# Nanobody recognition of a demethylmenaquinone methyltransferase

The target was demethylmenaquinone methyltransferase from the PVC group.

Target sequence: MSQPVDLNDNAWMSSVDGKREYNKALFAVVAAKYDFVTKALSLGRDQAWKRKLIAALPELPTPRCLDLASGTGDVAFALADRYPQGLIIGLDLSEEMLDVARVRQNQDNVAFQLGDMAETGIQSGSIDIVTGSYALRNAACLDAALDEIARVLRPGGYAAFLDFSKPKNRFIQVIQNGVLTLWGSFWGLMLHQKPSTYAYIAKSLRQFPDRGTLHEMIRERGFTDLKSSRFYFGTLELVVFQAPPAP

Starting nanobody, numbered sequentially along the chain: QVQLVESGGGLAKPGGSLRLSCVATGTSFYIIRAGWYRQAPGKDRELVAEIFFSGRTNYADSVKGRFTISRDDAKNAVYLQMSDLKSEDTAVYYCNIDIHDLSSTPSTRDNYWGQGTRVTVSS

The predicted pose of the binder on its target:
């Protein structure tokens, strides 16, 4: 994970074993603090929003699901619980986050893979349901990610994404960004003595399209039946849409 | 249709090794779970080892530390590496695979058994 912390400042250049032990300690600390910070930033509501994501998905007996930017596995596990006869693939760029997910896992129908959401390696048209929580904002190229979602979904397949939402009004955008920066800086200072540690959410959101533009980008790829639910004073959005049916 | 092709059985000496292979032929499926079972003469079929889509494995107590199950999803193959073989390991070994069949709309879950491959361990 790319963070503005001093962890990359060659503190462990002395030995291979020292680097290995430092990395193990780092991931335990970061993973624990990430879960706490996610709870704090959401005022304890993150799990409720993920439950709404799962509830918006169709009734299917044996779906094949792809969870993008799966992280430590919350959505992938919830998919496995909802679809016990389904098959869930969790995809993330961070092997460290996936290692945490694998330790947490007690479901036999989930597999976690290292991968880029823009180039998943998944067979075209083979996925019934694509999900992501806090995924699209972190995509290096949102257009490539949306193209890949369109490619892997079978005709009539579902997609559901939960992420921070950016209003169209520029003045409101500035206020929203300021609040997120201050709140993230507060927790960065409190947990790591580095105010910039969690301000990256606000930085990445500045580059993300507003809600209307995001919906247009989705529709441009032929997706249909787009439904949007907003939470937390419009700070969060759950967007659900479908690939077009077979001709 | 999915067909299972088992191979790798035969005669081994105590302390020897064998590697069983089970290849699922066909297209448009994923292996959800695979297992190796064995049946000695006059005995019930028993689970030897299984591997899940997650990669998690489960072994019978009698083979722990000696046998290793693995999978190669690119080849649709499941393997059982048997080491430190004992005369008690003599049996017919069967591959059992649960698949997620992508060719159906909606996708279906089907189970298949192999025909069996004989393993004989004798001095």
């Amino acid at each position: 994970m790319s963070q503005p912390v001093d962890l990359n400042d060659n503190a462990w250049m002395s030995s291979v074993d020292g680097k290995r032990e430092y990395n193990k300690a780092l991931f335990a600390v970061v993973a624990a603090k990430y879960d706490f910070v996610t709870k704090a930033l959401s005022l304890g509501r993150d799990q409720a929003w993920k439950r709404k994501l799962i509830a918006a998905l169709p009734e299917l007996p044996t779906p094949r699901c792809l969870d993008l930017a799966s992280g430590t596995g919350d959505v992938a596990f919830a998919l496995a619980d909802r679809y016990p006869q389904g098959l869930i693939i969790g995809l993330d760029l961070s092997e460290e986050m996936l290692d945490v997910a694998r330790v947490r896992q007690n479901q036999d129908n989930v597999a976690f893979q290292l991968g880029d959401m823009a180039e998943t390696g998944i067979q075209s048209g083979s996925i019934d349901i694509v999900t992501g929580s806090y995924a699209l904002r972190n995509a290096a190229c949102l257009d490539a990610a949306l193209d890949e979602i369109a490619r892997v979904l079978r005709p009539g397949g579902y997609a559901a994404f939960l992420d921070f939402s950016k209003p169209k009004n520029r003045f409101i955008q500035v206020i929203q960004n300021g609040v997120l920066t201050l709140w993230g800086s507060f927790w960065g200072l409190m947990l790591h003595q580095k105010p910039s540690t969690y301000a990256y959410i606000a930085k990445s959101l500045r580059q993300f399209p507003d809600r209307g533009t995001l919906h247009e980008m989705i529709r441009e790829r032929g997706f249909t039946d787009l439904k949007s639910s907003r939470f937390y004073f419009g700070t969060l959005e759950l967007v659900v849409f479908q690939a077009p049916p077979a001709p | 249709q999915v067909q299972l092709v088992e191979s790798g059985g035969g005669l081994a000496k105590p302390g020897g090794s064998l590697r069983l292979s089970c290849v699922a032929t066909g297209t448009s499926f994923y292996i959800i779970r695979a297992g190796w079972y064995r049946q000695a003469p006059g005995k019930d079929r028993e689970l030897v080892a299984e591997i899940f889509f997650s990669g998690r494995t489960n072994y019978a107590d009698s083979v722990k530390g000696r046998f290793t199950i693995s999978r190669d999803d690119a080849k649709n193959a499941v393997y059982l590496q048997m080491s430190d073989l004992k005369s008690e390991d003599t049996a017919v070994y069967y591959c059992n695979i649960d698949i997620h069949d992508l060719s159906s709309t909606p996708s279906t879950r089907d189970n298949y058994w192999g025909q069996g491959t004989r393993v004989t361990v004798s001095s």

All structures and binding outcomes described here came from computation, and none was measured.

## 1. Ser54→Ala

Ser54→Ala was predicted to make the binder less potent than the reference, the best design so far, which here was the starting nanobody. In CDR2, Ser54 had rested against the target's loop residue Asp108 and formed a backbone-to-backbone hydrogen bond with it. The alanine candidate could not be placed reliably. Alanine can make the same backbone bond, so the loss may reflect the missing hydroxyl in polar surroundings.

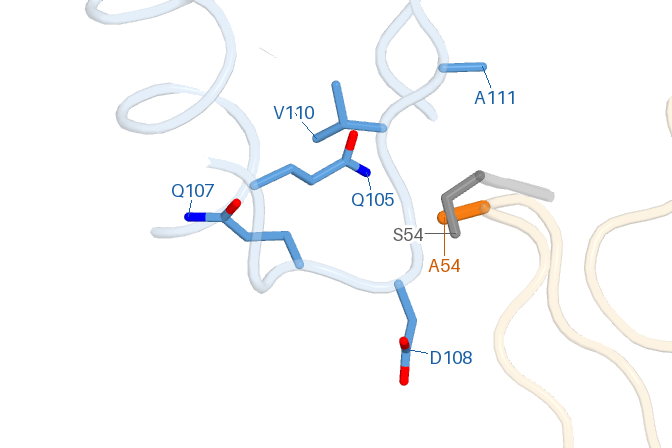
Ser54→Ala near target Gln107 and Asp108, with the old side chain in gray, the new one in orange and target residues in blue. In every panel, a dashed line is a polar contact in that particular model; the discussion ignores those that don't recur across predictions.

## 2. Tyr30→Phe + Phe53→Glu

The computed effect of Tyr30→Phe + Phe53→Glu on binding was strongly unfavorable. Tyr30 in CDR1 had lain against target Arg64 and Leu87, while Phe53 in CDR2 covered target Leu87, Ile89, Asn109, Val110 and Ala111. No dependable binding geometry emerged. Putting a carboxylate on this largely nonpolar strand surface was plausibly costly, although the two mutations were not tested separately.

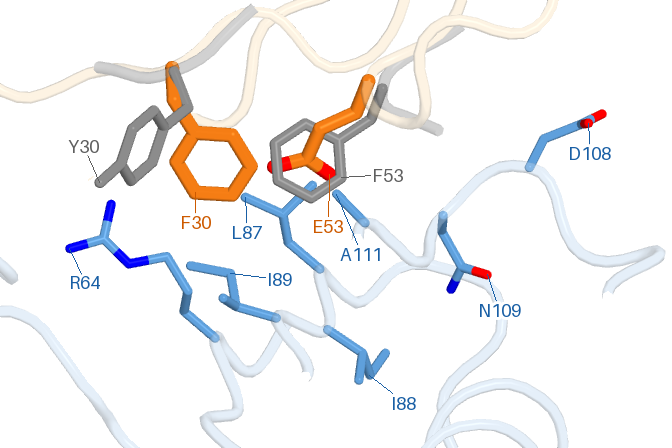
Tyr30→Phe + Phe53→Glu laid onto the earlier design's pose, near target Arg64, Leu87, Ile89 and Ala111.

## 3. Phe53→Tyr + Ser107→Tyr

With Phe53→Tyr + Ser107→Tyr, predicted affinity fell far below that of the reference. Phe53 had occupied the nonpolar patch, and the backbone of Ser107 in CDR3 had hydrogen-bonded to target Thr62. The candidate's position on the target was uncertain. Either a hydroxyl on the patch or a bulky ring beside Thr62 could have been responsible.

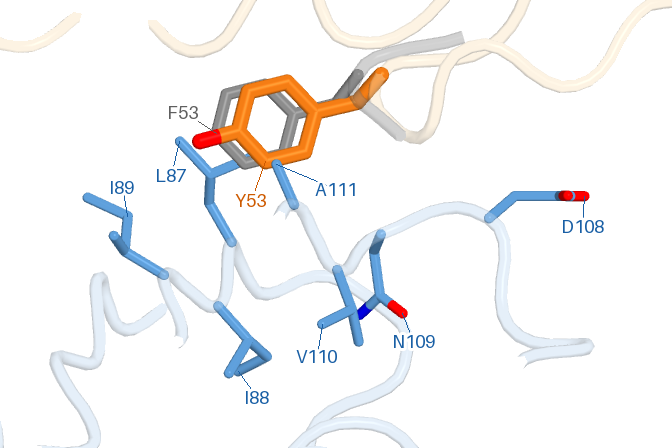
The Phe53→Tyr mutation of this pair, near target Leu87, Ile89, Asn109 and Ala111.

## 4. Tyr30→Lys

The modelled interface with Tyr30→Lys was likely worse than that of the reference. The tyrosine ring had lain against target Arg64 and Leu87, whereas the lysine candidate found no convincing pose. Lysine lacks a flat packing face and would bring a positive charge toward the arginine, and either feature could explain the decline.

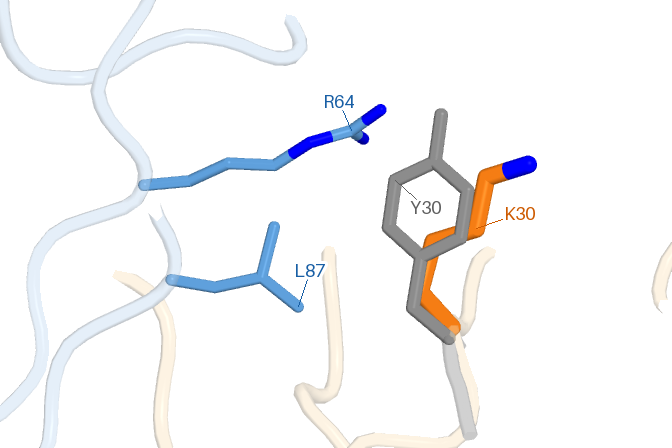
Tyr30→Lys beside target Arg64 and Leu87.

## 5. Thr105→Met

Thr105→Met was expected to leave complex formation about unchanged. Thr105 in CDR3 had only grazed target Arg154, and methionine made no consistent contact. A larger nonpolar side chain apparently offered little where it had nothing to pack against. The mutation was not retained.

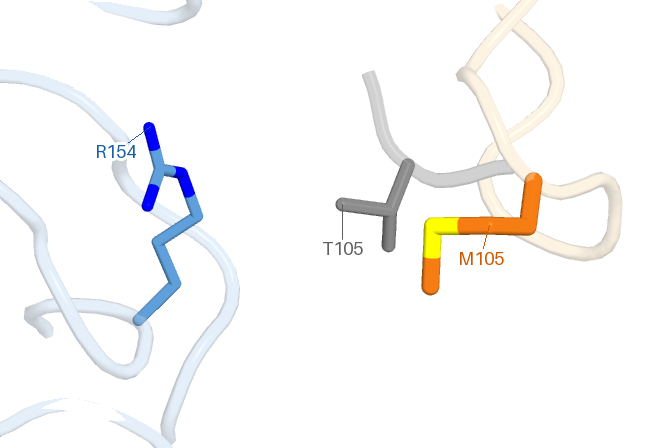
Thr105→Met with target Arg154.

## 6. Arg56→Tyr

Arg56→Tyr lowered the binder's predicted potency relative to the reference. Arg56 in CDR2 had formed a salt bridge with target Asp108, and with tyrosine the complex was poorly defined. A phenolic hydroxyl can donate a hydrogen bond to a carboxylate but cannot balance its charge, which suggested that the ion pair mattered.

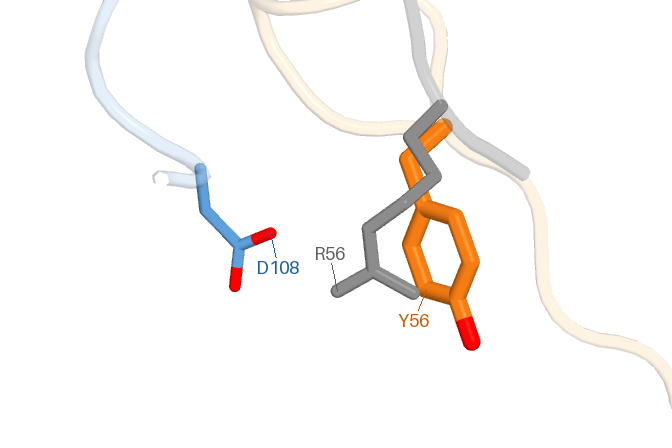
Arg56→Tyr beside target Asp108.

## 7. Ser54→Gln + Leu102→Tyr

The modelled effect of Ser54→Gln + Leu102→Tyr was markedly unfavorable. Ser54 had sat against target Asp108, and Leu102 in CDR3 against target Arg64. No trustworthy arrangement of the complex was obtained. Both replacements were larger and may have crowded their neighbors, but the share of each was unknown.

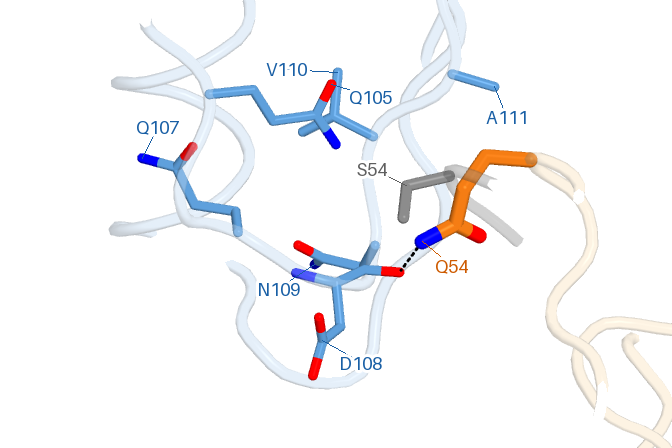
The Ser54→Gln mutation of this pair, near target Gln107, Asp108 and Asn109.

## 8. Arg109→Tyr

For the Arg109→Tyr candidate, computed affinity fell relative to the reference. Arg109 in CDR3 had hydrogen-bonded to Gln85 in a target loop, and the candidate did not settle into a reliable pose. A rigid ring probably could not reproduce the reach of arginine's flexible chain and its several hydrogen-bond donors.

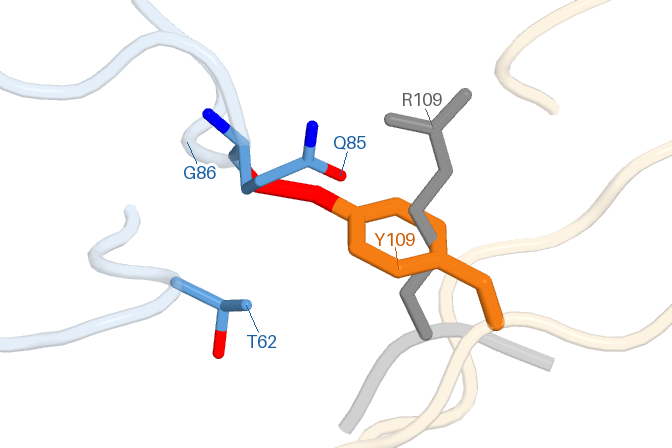
Arg109→Tyr near target Thr62, Gln85 and Gly86.

## 9. Arg109→Phe

Arg109→Phe gave a predicted interface much worse than that of the reference. This candidate also lacked a credible pose, and its side chain had no means of replacing the hydrogen bond to target Gln85. The steeper decline than with tyrosine, which at least carries a hydroxyl, was consistent with a preference for polar groups here.

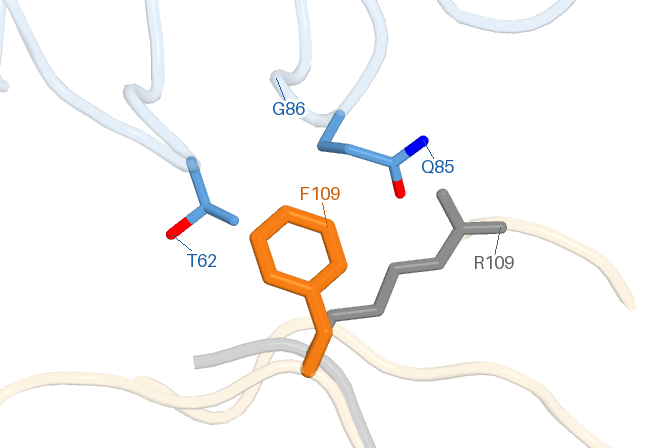
Arg109→Phe laid onto the earlier design's pose, near target Thr62, Gln85 and Gly86.

## 10. Arg56→Phe

Arg56→Phe likely disfavored complex formation in the model. It removed the positive partner of target Asp108 and left the binder's placement unresolved. Two neutral rings had now fared worse than arginine at this position, pointing to the lost salt bridge as their common defect.

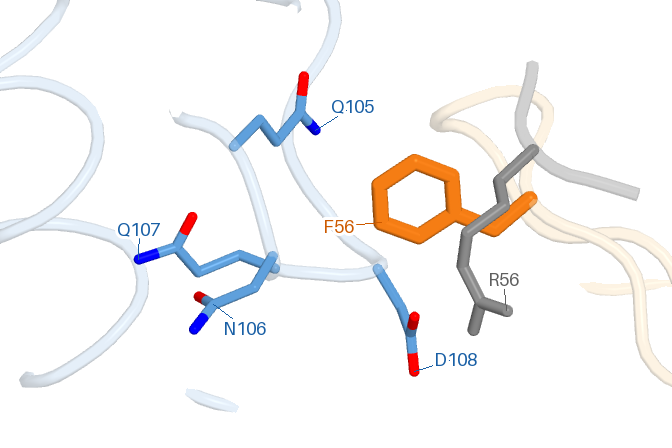
Arg56→Phe near target Gln107 and Asp108.

## 11. Phe53→Lys

Phe53→Lys was predicted to render the binder far less potent than the reference. Phenylalanine had covered the target patch around Leu87, Ile89 and Ala111, while the lysine candidate yielded no well-defined complex. Together with the earlier glutamate-containing pair, this suggested that the patch disfavors either charge, probably because a charged group would lose water there without gaining a partner.

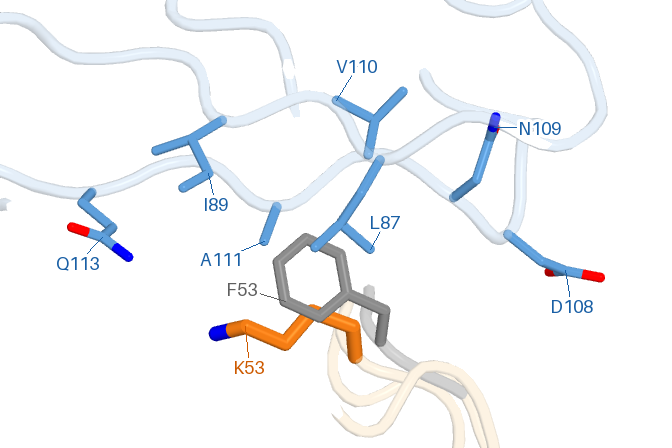
Phe53→Lys laid onto the earlier design's pose, near target Leu87, Ile89, Val110 and Ala111.

## 12. Ser103→Asp

The computed effect of Ser103→Asp on binding was favorable. Ser103 in CDR3 had made no lasting contact, and aspartate only brushed target Gln123. Elsewhere, binder Ser28 gained a hydrogen bond to that glutamine and binder Tyr30 reached target Ile89, while binder His100 lost its hydrogen bond to the backbone of target Thr62. The benefit therefore seemed indirect, perhaps a small resettling of the loops. This candidate became the reference.

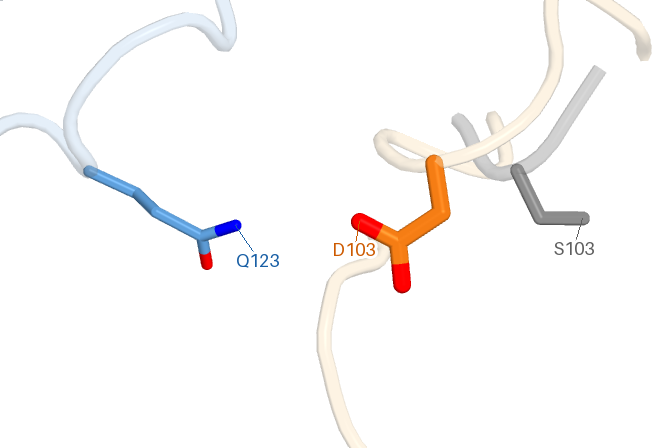
Ser103→Asp with target Gln123.

## 13. Phe53→Tyr

With Phe53→Tyr added to the new reference, predicted affinity fell sharply. Phenylalanine's contacts with target Leu87, Ile89, Asn109, Val110 and Ala111 gave way to an uncertain pose. Tested without a partner mutation, one added hydroxyl was enough to do the damage, presumably by placing a polar group or extra length on the nonpolar patch.

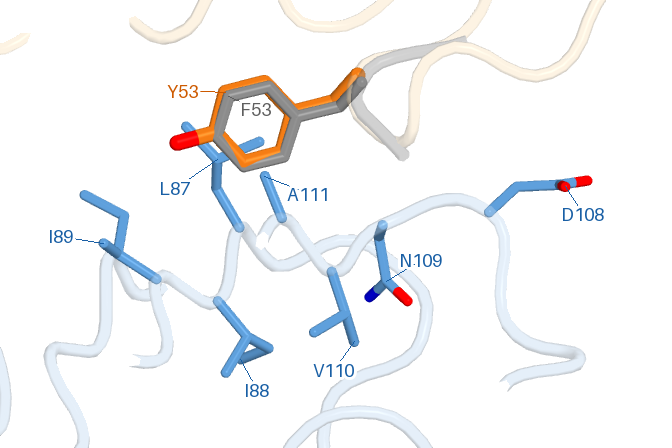
Phe53→Tyr near target Leu87, Ile89, Val110 and Ala111.

## 14. Pro106→Ala

The modelled interface with Pro106→Ala was likely poorer than that of the reference. Neither residue at this CDR3 position held a consistent contact with the target. Binder Ser107 gained packing against target Thr62, while binder His100 lost its packing against target Leu87. These shifts hinted at a change in loop shape but did not clearly explain the decline.

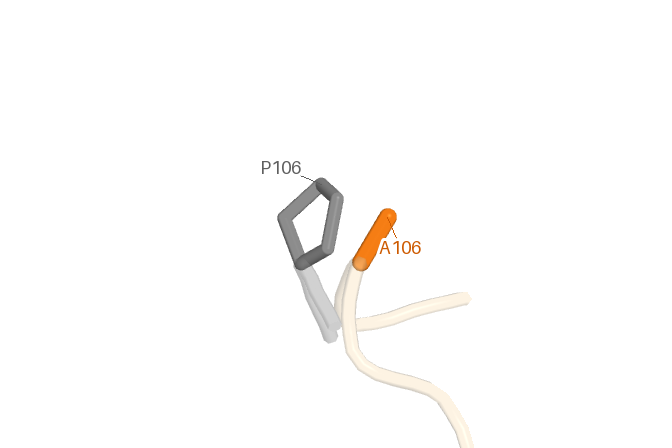
Pro106→Ala, with no target residue close enough to be drawn.

## 15. Asp101→Pro

Asp101→Pro was predicted to favor complex formation strongly. Like the aspartate before it, Pro101 in CDR3 hydrogen-bonded through its backbone to target Arg64. Binder Leu102 moved from target Arg64 to Gln123, binder Ile32 gained packing on target Leu87, and binder Phe53 gained a backbone-to-backbone hydrogen bond with target Asp108. Proline restricts the backbone while leaving its carbonyl available, so it may have held CDR3 in a shape suited to binding. This candidate became the reference, with Asp103 retained.

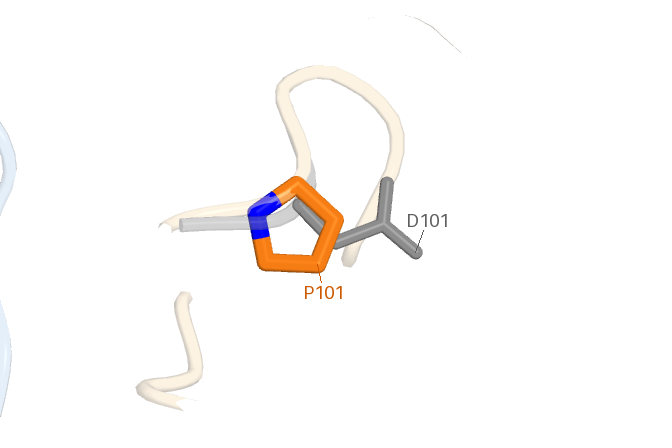
Asp101→Pro, with no target residue near enough to be drawn.

## 16. Phe53→Ile + Pro106→Arg

Phe53→Ile + Pro106→Arg raised the binder's predicted potency above that of the reference. Ile53 packed on target Asn109 and Ala111, giving up phenylalanine's contacts with Leu87, Ile89 and Val110 and its backbone bond to Asp108. Arg106 lightly touched target Arg64, where proline had made no regular contact. Binder Ser54 also lost its backbone bond to target Asp108.

CDR3 meanwhile gained backbone hydrogen bonds from Leu102 to target Gln123 and from Asp103 to target Arg64, and its Ser104 packed on target Gly125. Isoleucine kept position 53 nonpolar, and the closer CDR3 fit may have outweighed the losses, but neither mutation could be credited alone. Both were carried forward.

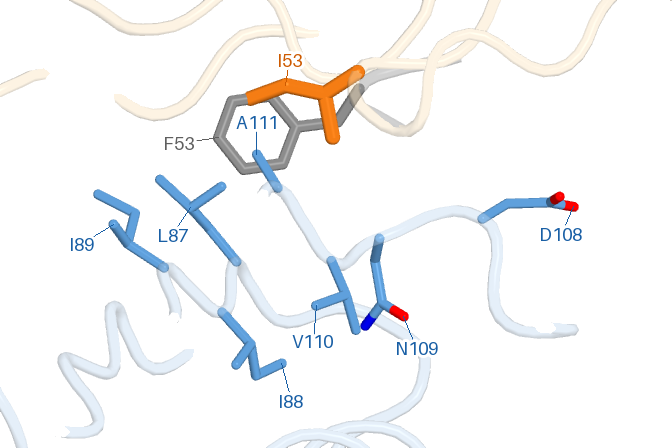
The Phe53→Ile mutation of this pair, near target Leu87, Ile89, Asn109 and Ala111.

## The resulting design

The best design overall carried Phe53→Ile + Asp101→Pro + Ser103→Asp + Pro106→Arg. It was predicted to bind far better than the starting nanobody, with a confidently modelled interface.

Final sequence: QVQLVESGGGLAKPGGSLRLSCVATGTSFYIIRAGWYRQAPGKDRELVAEIFISGRTNYADSVKGRFTISRDDAKNAVYLQMSDLKSEDTAVYYCNIDIHPLDSTRSTRDNYWGQGTRVTVSS

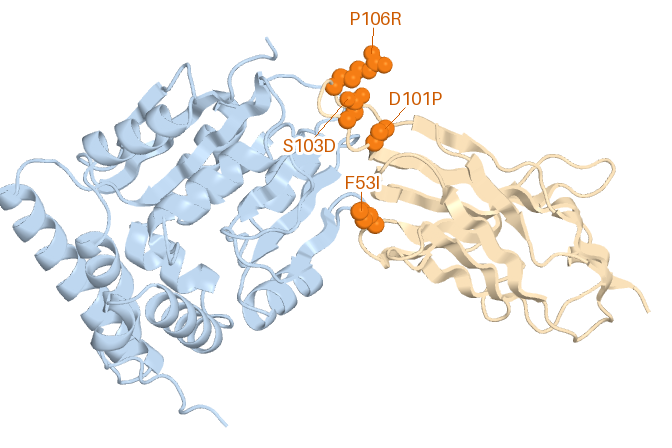
The whole final complex, with the target in pale blue, the binder in pale orange and side chains that differ from the start as orange spheres.

## What the predictions favored

The predictions favored nonpolar cover over the target's strand residues Leu87, Ile89 and Ala111, supplied by the ring of binder Tyr30 together with Ile32 and Ile53. Position 53 accommodated phenylalanine or, alongside Arg106, isoleucine. Around this patch, they favored complementary polar groups: binder Arg56 paired with target Asp108, with Phe52 and the small Ser54 packed beside it, while binder Arg109 bonded to target Gln85 and binder Ser28 to target Gln123.

In CDR3, backbone presentation appeared to matter greatly. Proline at 101 and aspartate at 103 each improved the prediction, and both ultimately bonded to target Arg64 through the main chain. Binder His100 lay against target Thr62, Arg64, Gly86 and Leu87, Leu102 engaged target Gln123 and Ser126, and Ser107 hydrogen-bonded to target Thr62 and Asp128.

The predictions argued against lysine or tyrosine at binder position 53, lysine at 30, alanine at 54 or 106, and aromatic replacements for Arg56 or Arg109. Glutamate at 53 and larger side chains at 54, 102 and 107 were also suspect, although each was tested only as part of a pair.